The target was RimM, a ribosome maturation factor that assists assembly of the bacterial small ribosomal subunit. The site comprised a set of strands and their neighbouring loops, and the binder was an 88-residue helical minibinder.

Target sequence: MKVEIGKIVNTHGIKGEIKVKSNSDFTETRFQPGELVIIERKNKEPLEFTIASYRMHKGLHMLTFEGINNINDIEYLKGETIMQERDHEEIELGEHEFYYSDIIGCTVFDDDDTPIGRVTEIFETGANDVWVVKGDKEYLIPYIADVVKDIDVEGRRIQITPMEGLLD

Starting binder sequence: SKEKIEKYIRLFENLYEKLRKLILKQIKETDDEEVRKEYKQILEQLERAYSHFKRMKREGEDDAGKWKRVLKRALRIYTKYLEFLASQ

Predicted structure:
């Protein structure tokens, strides 16, 4: 499944750098060098590019692509949409498997429906993810069945069961 | 970056202080020797991770990836603690 991550609004300089506008909260991850992106074009085959460099400039995302070093090779893509494939494994794992974008920014609630904070970061530890939840302090919430009881991506709500040591 | 290193250090230190106290409390309060043994093993794993962490601080480690890796080690131990606690 392809997800929109930005729109090419202009070029910058003569070396093939492009200016991209994005409302995604995950541009730090999605625009890293080495990431594969897809440019959708009306009535034409999609193009695939690998990001070569990324930087911020005056509130816009500045990208170059591997193998593109001249404005003449990229200018024709002005106005096109940058897409990225979702992970196939995440799609196949059912309701308990979520992308980072589904989890980051969710409000976490204890078993009394009291909000404790919002998810700001995820650490992958090999066996399970651990969420950083920022509220009145910084909590570490392992994504395990004993702790996480419900994830409502549409509502941006996560329900947990507190246990000794989790919230203190 | 230096900001990432400072964050990983802070997260590790806060987790270590909290988790060590929790595990010691469980060791003291349980009447079951098999449960106490398990908490002692978890504590031993945590103390080894902390020894590694302290060495990295002494040596002025400046690789954010190495700091992230020792933090992840502590997070796995934390998860193991919570899973065992929930099983009791």
């Amino acid at each position: 499944m392809k997800v929109e991550i930005g729109k090419i609004v202009n070029t910058h300089g003569i070396k093939g750098e492009i200016k991209v506008k994005s409302n995604s909260d995950f541009t730090e991850t999605r625009f890293q060098p080495g990431e594969l992106v897809i440019i959708e074009r009306k009535n034409k085959e999609p193009l695939e590019f690998t990001i070569a460099s990324y930087r911020m400039h005056k509130g816009l995302h500045m990208l170059t692509f591997e193998g593109i070093n001249n404005i003449n090779d990229i200018e024709y893509l002005k106005g096109e949409t940058i897409m990225q494939e979702r992970d196939h494994e995440e799609i196949e794992l059912g309701e308990h498997e979520f992308y980072y974008s589904d989890i980051i920014g969710c409000t976490v609630f204890d078993d009394d429906d009291t909000p404790i904070g919002r998810v700001t970061e995820i650490f992958e530890t090999g066996a399970n993810d651990v969420w950083v939840v920022k509220g009145d302090k910084e909590y570490l919430i392992p994504y395990i069945a004993d702790v996480v009881k419900d994830i409502d991506v549409e509502g941006r709500r996560i329900q947990i069961t507190p246990m000794e040591g989790l919230l203190d | 970056s230096k900001e990432k290193i400072e964050k990983y250090i802070r997260l590790f230190e806060n987790l270590y202080e909290k988790l060590r106290k929790l595990i010691l409390k469980q060791i003291k309060e349980t009447d079951d020797e098999e449960v106490r043994k398990e908490y002692k093993q978890i504590l031993e794993q945590l103390e080894r991770a902390y020894s590694h962490f302290k060495r990295m601080k002494r040596e002025g480690e400046d690789d954010a990836g190495k700091w992230k890796r020792v933090l992840k080690r502590a997070l796995r131990i934390y998860t193991k603690y919570l899973e065992f606690l929930a099983s009791q």

The target strands presented hydrophobic Phe123, Val130, Val132, Leu140 and Pro142 beside acidic Glu121 and Glu138, while the loops supplied Glu124, Thr125, Asn128, Ile144, Asp146 and residues from Met163 to Asp168. The binder met this surface with helices 1 and 3. All structures and binding effects were model predictions, and experiments might show otherwise. Each step mutated the baseline, the best design up to that point, and was compared with it.

## Step 1: K18F and L71K

K18F and L71K gave a far worse predicted binder, for which no reliable complex was obtained. Binder Lys18, on helix 1, had hydrogen-bonded to the backbone of target Gly165, which a phenylalanine side chain cannot do. Leu71, on helix 3, had rested against target Phe123, where a charged lysine probably fitted poorly. The starting design remained the baseline.

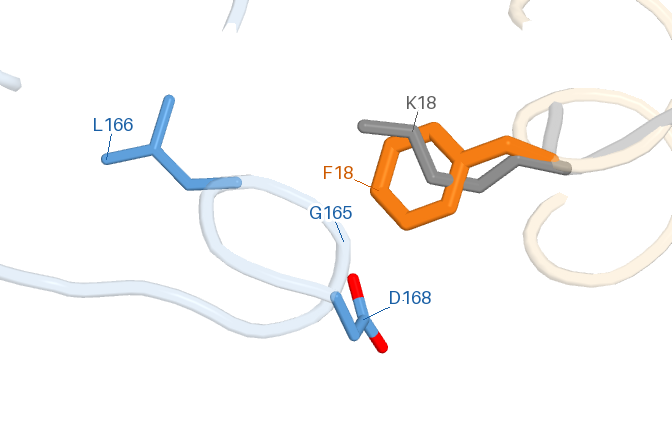
K18F near target Gly165, Leu166 and Asp168, with the variant laid onto the earlier pose (old side chain gray, new orange, target residues blue). Each close-up shows one of several predicted models, with close polar atoms joined by dashes; the discussion ignores those that don't recur across predictions.

## Step 2: L75M and T79I

With L75M and T79I, both on helix 3, the binder appeared to bind more tightly in the model. Met75 kept the leucine's contacts with target Phe123, Thr125, Val130 and Leu140. Ile79 retained target Asn128 and Pro142 and exchanged Ile144 for Val130. Flexible methionine and a more hydrophobic neighbour may together have filled this patch better. Binder Lys18 gained a hydrogen bond to the target Leu166 backbone, while Tyr78 lost its bond to the Leu140 backbone. Both mutations entered the baseline.

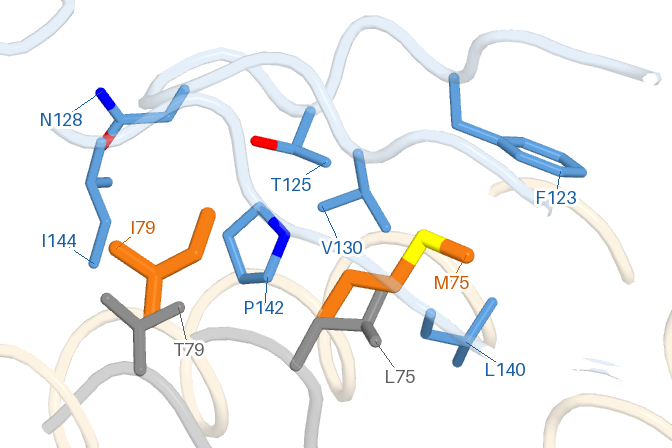
L75M and T79I with target Phe123, Thr125, Asn128, Val130, Leu140, Pro142 and Ile144.

## Step 3: K7R and L85K

K7R and L85K likely disfavored complex formation in the prediction. Arg7 kept the lysine's salt bridge to target Glu121 and also reached Glu138. Lys85 stayed against target Met163 and added a salt bridge to Glu164. Exposed ion pairs often contribute little, and these may not have offset the removal of a hydrophobic leucine. Neither mutation was kept.

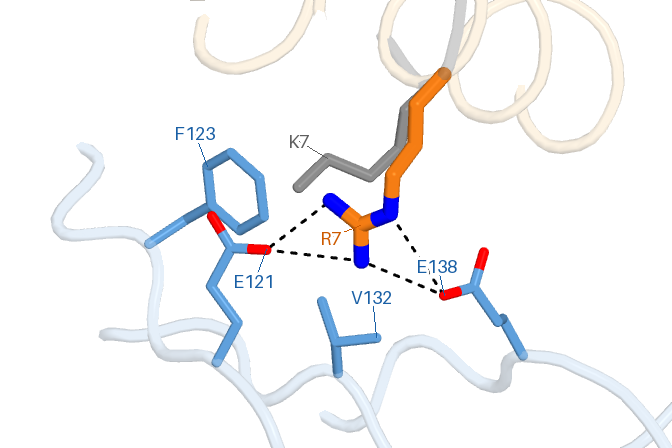
K7R with target Glu121, Phe123, Val132 and Glu138, the old binder laid onto the new pose.

## Step 4: L15W, Q26Y and K72Q

The binder was changed by L15W, Q26Y and K72Q. What followed for predicted binding was severe impairment. Trp15 still touched target Leu140, and Tyr26 hydrogen-bonded to Glu164. Gln72 kept the bond to the target Glu124 backbone but lost the lysine's packing against Glu124 and Thr125. The binder shifted, possibly to accommodate tryptophan, so that Leu11 left target Phe123 and Lys18 lost its backbone bonds. The baseline stood.

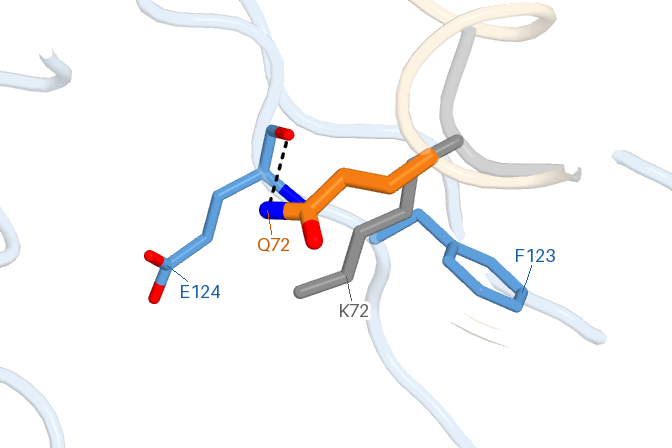
K72Q with target Phe123 and Glu124, the old binder laid onto the new pose.

## Step 5: E17P and K40E

E17P and K40E produced a worse predicted binder. Neither position consistently touched the target before or after, so direct contacts did not explain the result. Proline lacks the amide hydrogen needed within a helix and may have disturbed helix 1, although the charge reversal on helix 2 could also have contributed. Both were discarded.

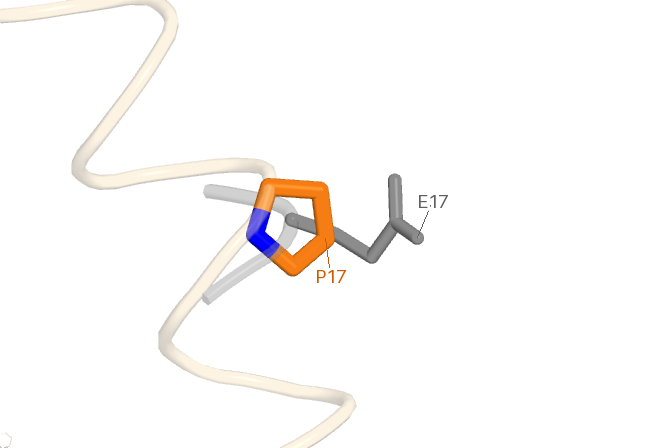
E17P, with no target residue close enough to be drawn.

## Step 6: K18S, L22V and A86V

With K18S, L22V and A86V, the binder appeared to bind about as tightly in the model. Ser18 stayed near target Asp168 but lost the backbone bonds to Gly165 and Leu166. Val22 still met target Gly165, and Val86 still met Asp146 and Met163. Binder Tyr78 and Tyr81 gained hydrogen bonds to the backbone of target Leu140 and Glu164, respectively, perhaps compensating. The Lys18 bonds thus seemed dispensable here, but the baseline was retained.

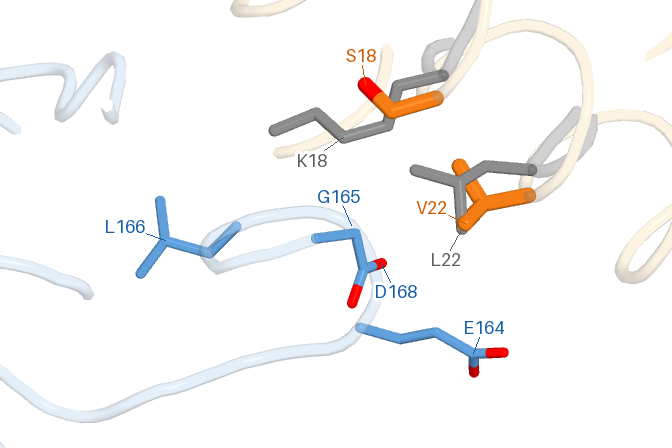
K18S and L22V with target Glu164, Gly165, Leu166 and Asp168.

## Step 7: R10H, M75E and E83H

R10H, M75E and E83H likely disfavored complex formation strongly, and the model yielded no dependable binding arrangement. Binder Arg10 had paired with target Glu138, whereas Glu83 had only grazed Asn128 and Ile144. Met75 had lain among target Phe123, Val130 and Leu140, making a buried glutamate charge a plausible, though not isolated, cause. None was carried forward.

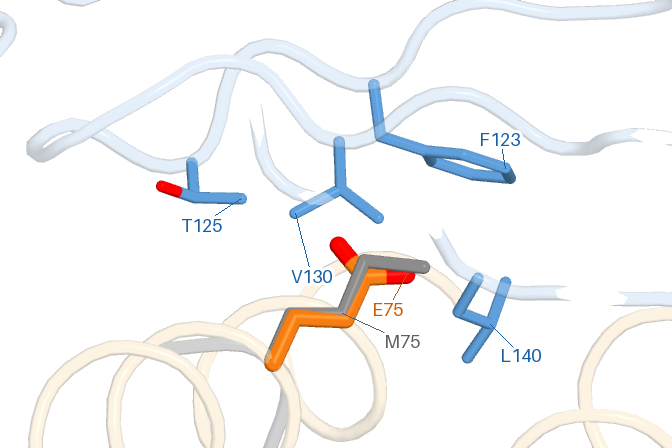
M75E with target Phe123, Thr125, Val130 and Leu140, the variant laid onto the earlier pose.

## Step 8: K18S, L71I and M75Y

The binder was changed by K18S, L71I and M75Y. Predicted binding was greatly impaired, and the binder could not be placed reliably. K18S had been tolerated in step 6, which pointed to the helix 3 mutations. A rigid tyrosine may have been too bulky for the patch Met75 had occupied, and β-branched isoleucine may have fitted target Phe123 less well than Leu71. The baseline was unchanged.

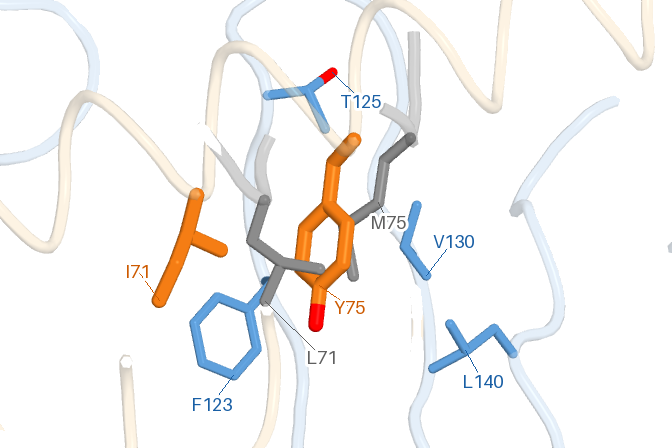
M75Y and L71I with target Phe123, Thr125, Val130 and Leu140.

## Step 9: Y8F and R10E

Y8F and R10E made for a worse predicted binder. Phe8 preserved the tyrosine's contact with target Phe123. Glu10 lost the arginine's salt bridge to target Glu138, and binder Lys7 switched from Glu121 to Glu138. Placing a negative charge near these acids was the more plausible liability. The pair was not adopted.

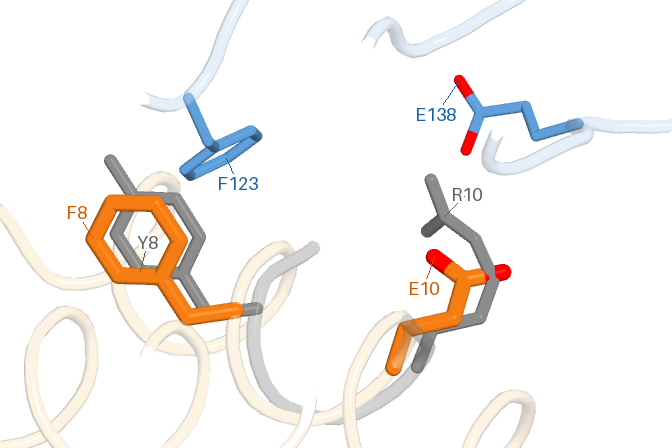
Y8F and R10E with target Phe123 and Glu138.

## Step 10: L22Y, K72T and A86V

With L22Y, K72T and A86V, the binder appeared to bind less tightly in the model. Tyr22 extended from target Gly165 to Glu164 and hydrogen-bonded to Asp168, while Val86 kept the alanine's partners. The shorter Thr72 touched target Thr125 but lost Glu124 altogether. That loss, along with binder Lys18 releasing target Leu166 and Leu85 leaving Met163, may have outweighed the gains. The baseline stood.

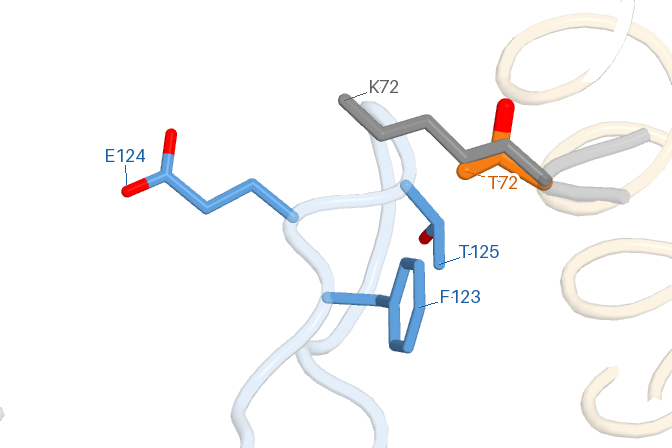
K72T with target Phe123, Glu124 and Thr125.

## Step 11: L11R and L15M

L11R and L15M likely disfavored the modelled complex by a wide margin. Arg11 formed salt bridges with target Glu121 and Glu138 and touched Val132, but abandoned the leucine's contact with Phe123. Met15 only brushed target Leu140, and binder Ile79 lost Val130. The ion pairs apparently could not replace hydrophobic cover over the strands. Both mutations were dropped.

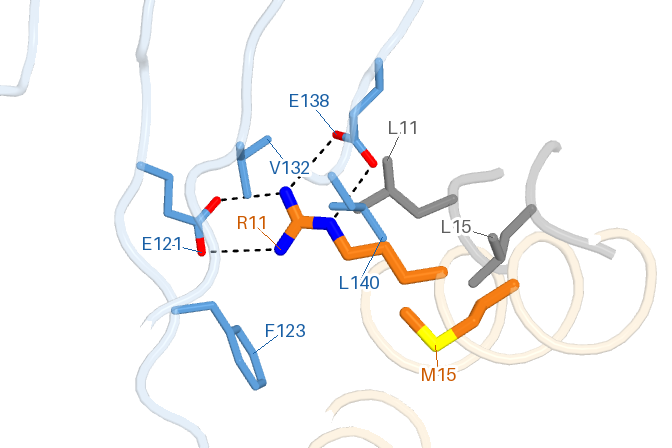
L11R and L15M with target Glu121, Phe123, Val132, Glu138 and Leu140.

## Step 12: K21R, L82Y and E83K

The binder was changed by K21R, L82Y and E83K. What followed for predicted binding was enhancement. Arg21 formed a salt bridge with target Asp168, where lysine had made no lasting contact. Tyr82 kept target Met163, exchanged Pro142 for Leu166, and hydrogen-bonded to the backbone of Glu164 and Leu166. Lys83 bonded to target Asn128 and lay against Ile144, both only grazed by glutamate. Binder Tyr78 also regained its bond to the target Leu140 backbone. Added positive charge and a ring bearing a hydroxyl plausibly suited these loops, though the contributions were not separated. All three entered the baseline.

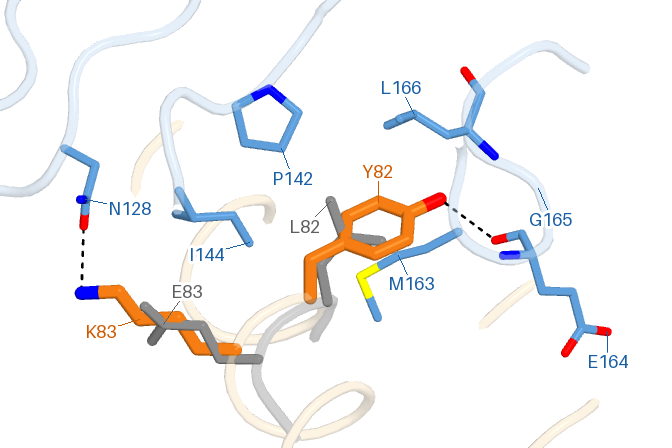
L82Y and E83K with target Asn128, Pro142, Ile144, Met163, Glu164, Gly165 and Leu166.

## Step 13: R10G, L15I and Y82L

R10G, L15I and Y82L gave a much worse predicted binder. Gly10 lost the salt bridge to target Glu138 and may have loosened helix 1, while Ile15 still met Leu140. Leu82 returned to target Pro142 and Met163 without the tyrosine's backbone bonds. This was consistent with a role for Tyr82, although the accompanying mutations prevented attribution. None was retained.

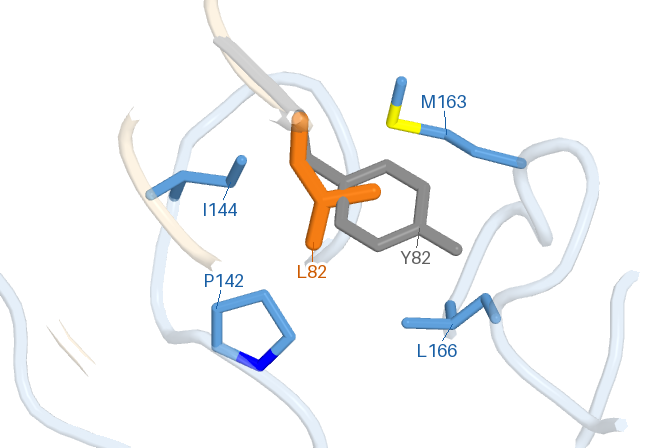
Y82L with target Pro142, Ile144, Met163 and Leu166, the old binder laid onto the new pose.

## Step 14: L11M, L15F and A86V

With L11M, L15F and A86V, the binder was predicted to bind less tightly. Each kept its target partners: Phe123 and Glu138 for Met11, Leu140 for Phe15, and Asp146 and Met163 for Val86. However, binder Arg10 lost target Glu138, and Lys18 lost Leu166 and Asp168, suggesting that the reshaped side chains had subtly altered how helix 1 sat. The baseline was kept.

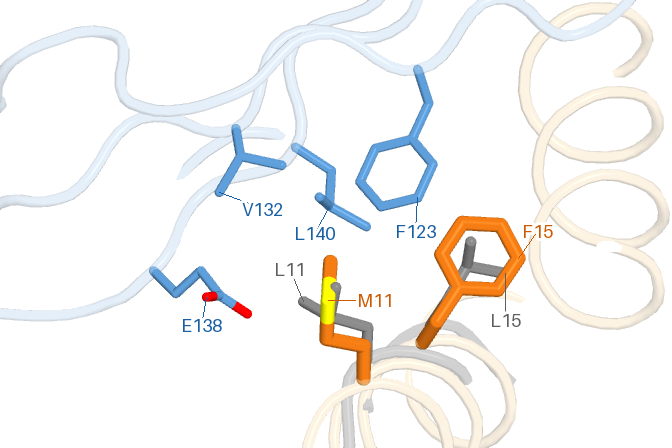
L11M and L15F with target Phe123, Val132, Glu138 and Leu140, the old binder laid onto the new pose.

## Step 15: L22E, I79H and L85V

L22E, I79H and L85V likely disfavored complex formation markedly in the prediction. His79 left target Thr125 and Val130 for Pro142, Ile144 and a hydrogen bond to the Tyr143 backbone. Val85 scarcely reached target Met163. Glu22 remained against target Gly165 but brought negative charge to an acidic loop, perhaps explaining why binder Arg21 lost its salt bridge to Asp168. The mutations were discarded.

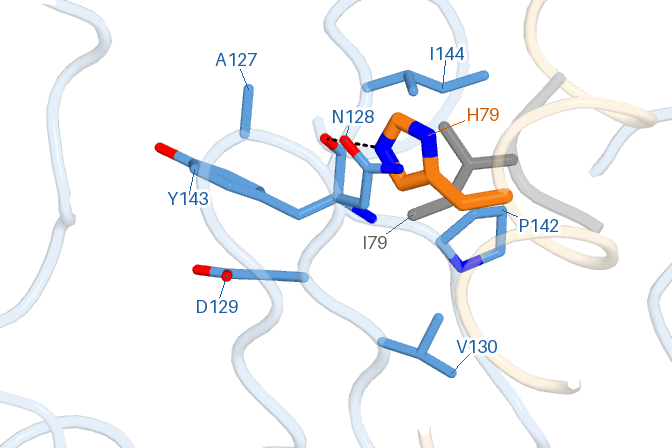
I79H with target Ala127, Asn128, Asp129, Val130, Pro142, Tyr143 and Ile144.

## Step 16: L71Y and Y78W

The binder was changed by L71Y and Y78W. The predicted consequence was a large impairment of binding. Tyr71 still touched target Phe123, and Trp78 kept the Leu140 backbone bond while trading Pro142 for Leu166. Binder Leu11 lost target Phe123 and Glu138, and Lys72 no longer lay against Glu124. The larger rings may have crowded their neighbours away from the surface. Neither was carried forward.

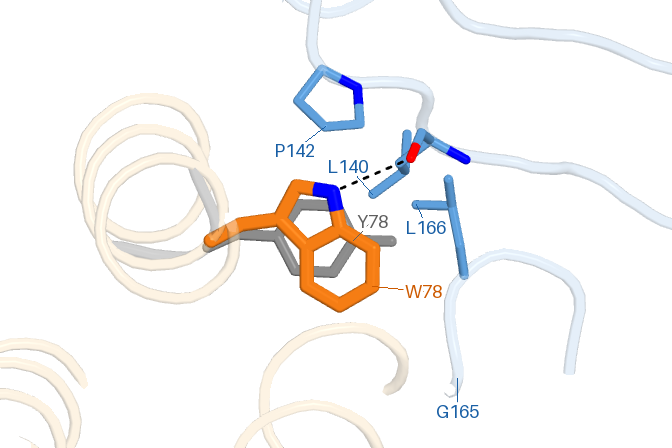
Y78W with target Leu140, Pro142, Gly165 and Leu166, the old binder laid onto the new pose.

## Step 17: L15Y, L22I and K25L

L15Y, L22I and K25L yielded a far worse predicted binder. Tyr15 maintained contact with target Leu140, but Ile22 only skimmed Gly165, and Leu25 lost the lysine's salt bridge to Glu164. Helix 1 may therefore have held this loop less well, although these modest contact changes did not fully explain so large a decline. The baseline stood.

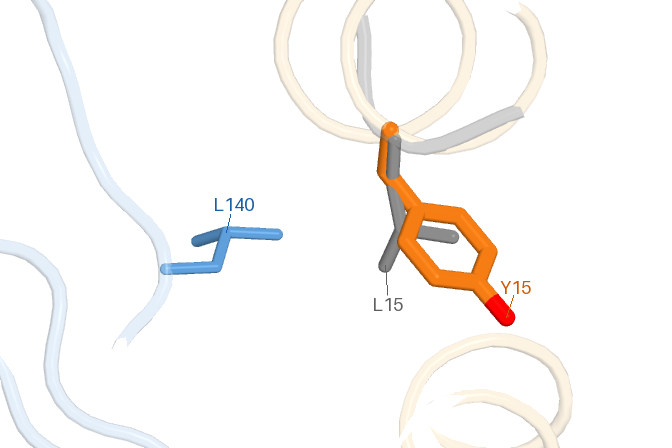
L15Y with target Leu140, the old binder laid onto the new pose.

## Overall design and target preferences

The best design came from step 12 and carried K21R, L75M, T79I, L82Y and E83K. It was predicted to bind better than the starting design, with a confidently modelled interface.

Final binder sequence: SKEKIEKYIRLFENLYEKLRRLILKQIKETDDEEVRKEYKQILEQLERAYSHFKRMKREGEDDAGKWKRVLKRAMRIYIKYYKFLASQ

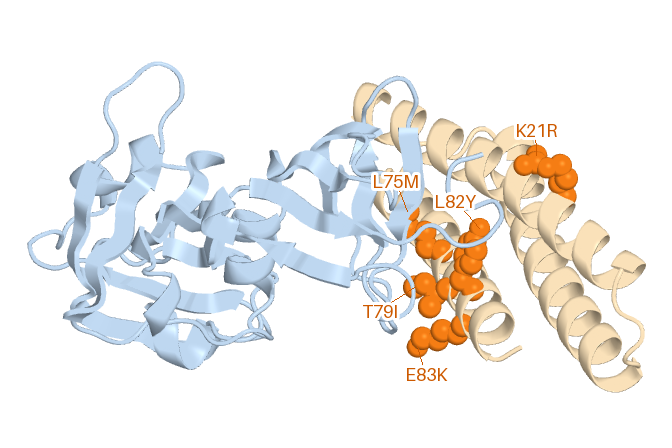
The whole final complex, with the target pale blue, the binder pale orange and side chains that differ from the start as orange spheres.

The predictions favored closely fitting hydrophobic side chains over target Phe123, Val130 and Leu140: leucine at binder positions 11, 15 and 71, methionine at 75 and isoleucine at 79. Binder Tyr78 and Tyr82 combined packing with hydrogen bonds to the target backbone, and Leu85 covered target Met163. At the rim, the predictions favored long basic side chains, with binder Lys7, Arg10, Arg21, Lys25, Lys72 and Lys83 facing target Glu121, Glu138, Asp168, Glu164, Glu124 and Asn128, respectively. Smaller residues at binder positions 18 and 22 and valine at 86 were tolerated together.

Because mutations were always combined, these preferences remained inferences. The predictions argued against charges or bulkier rings in the hydrophobic centre, acidic residues facing the target's acids, proline or glycine within helix 1, and salt bridges gained at the expense of hydrophobic packing.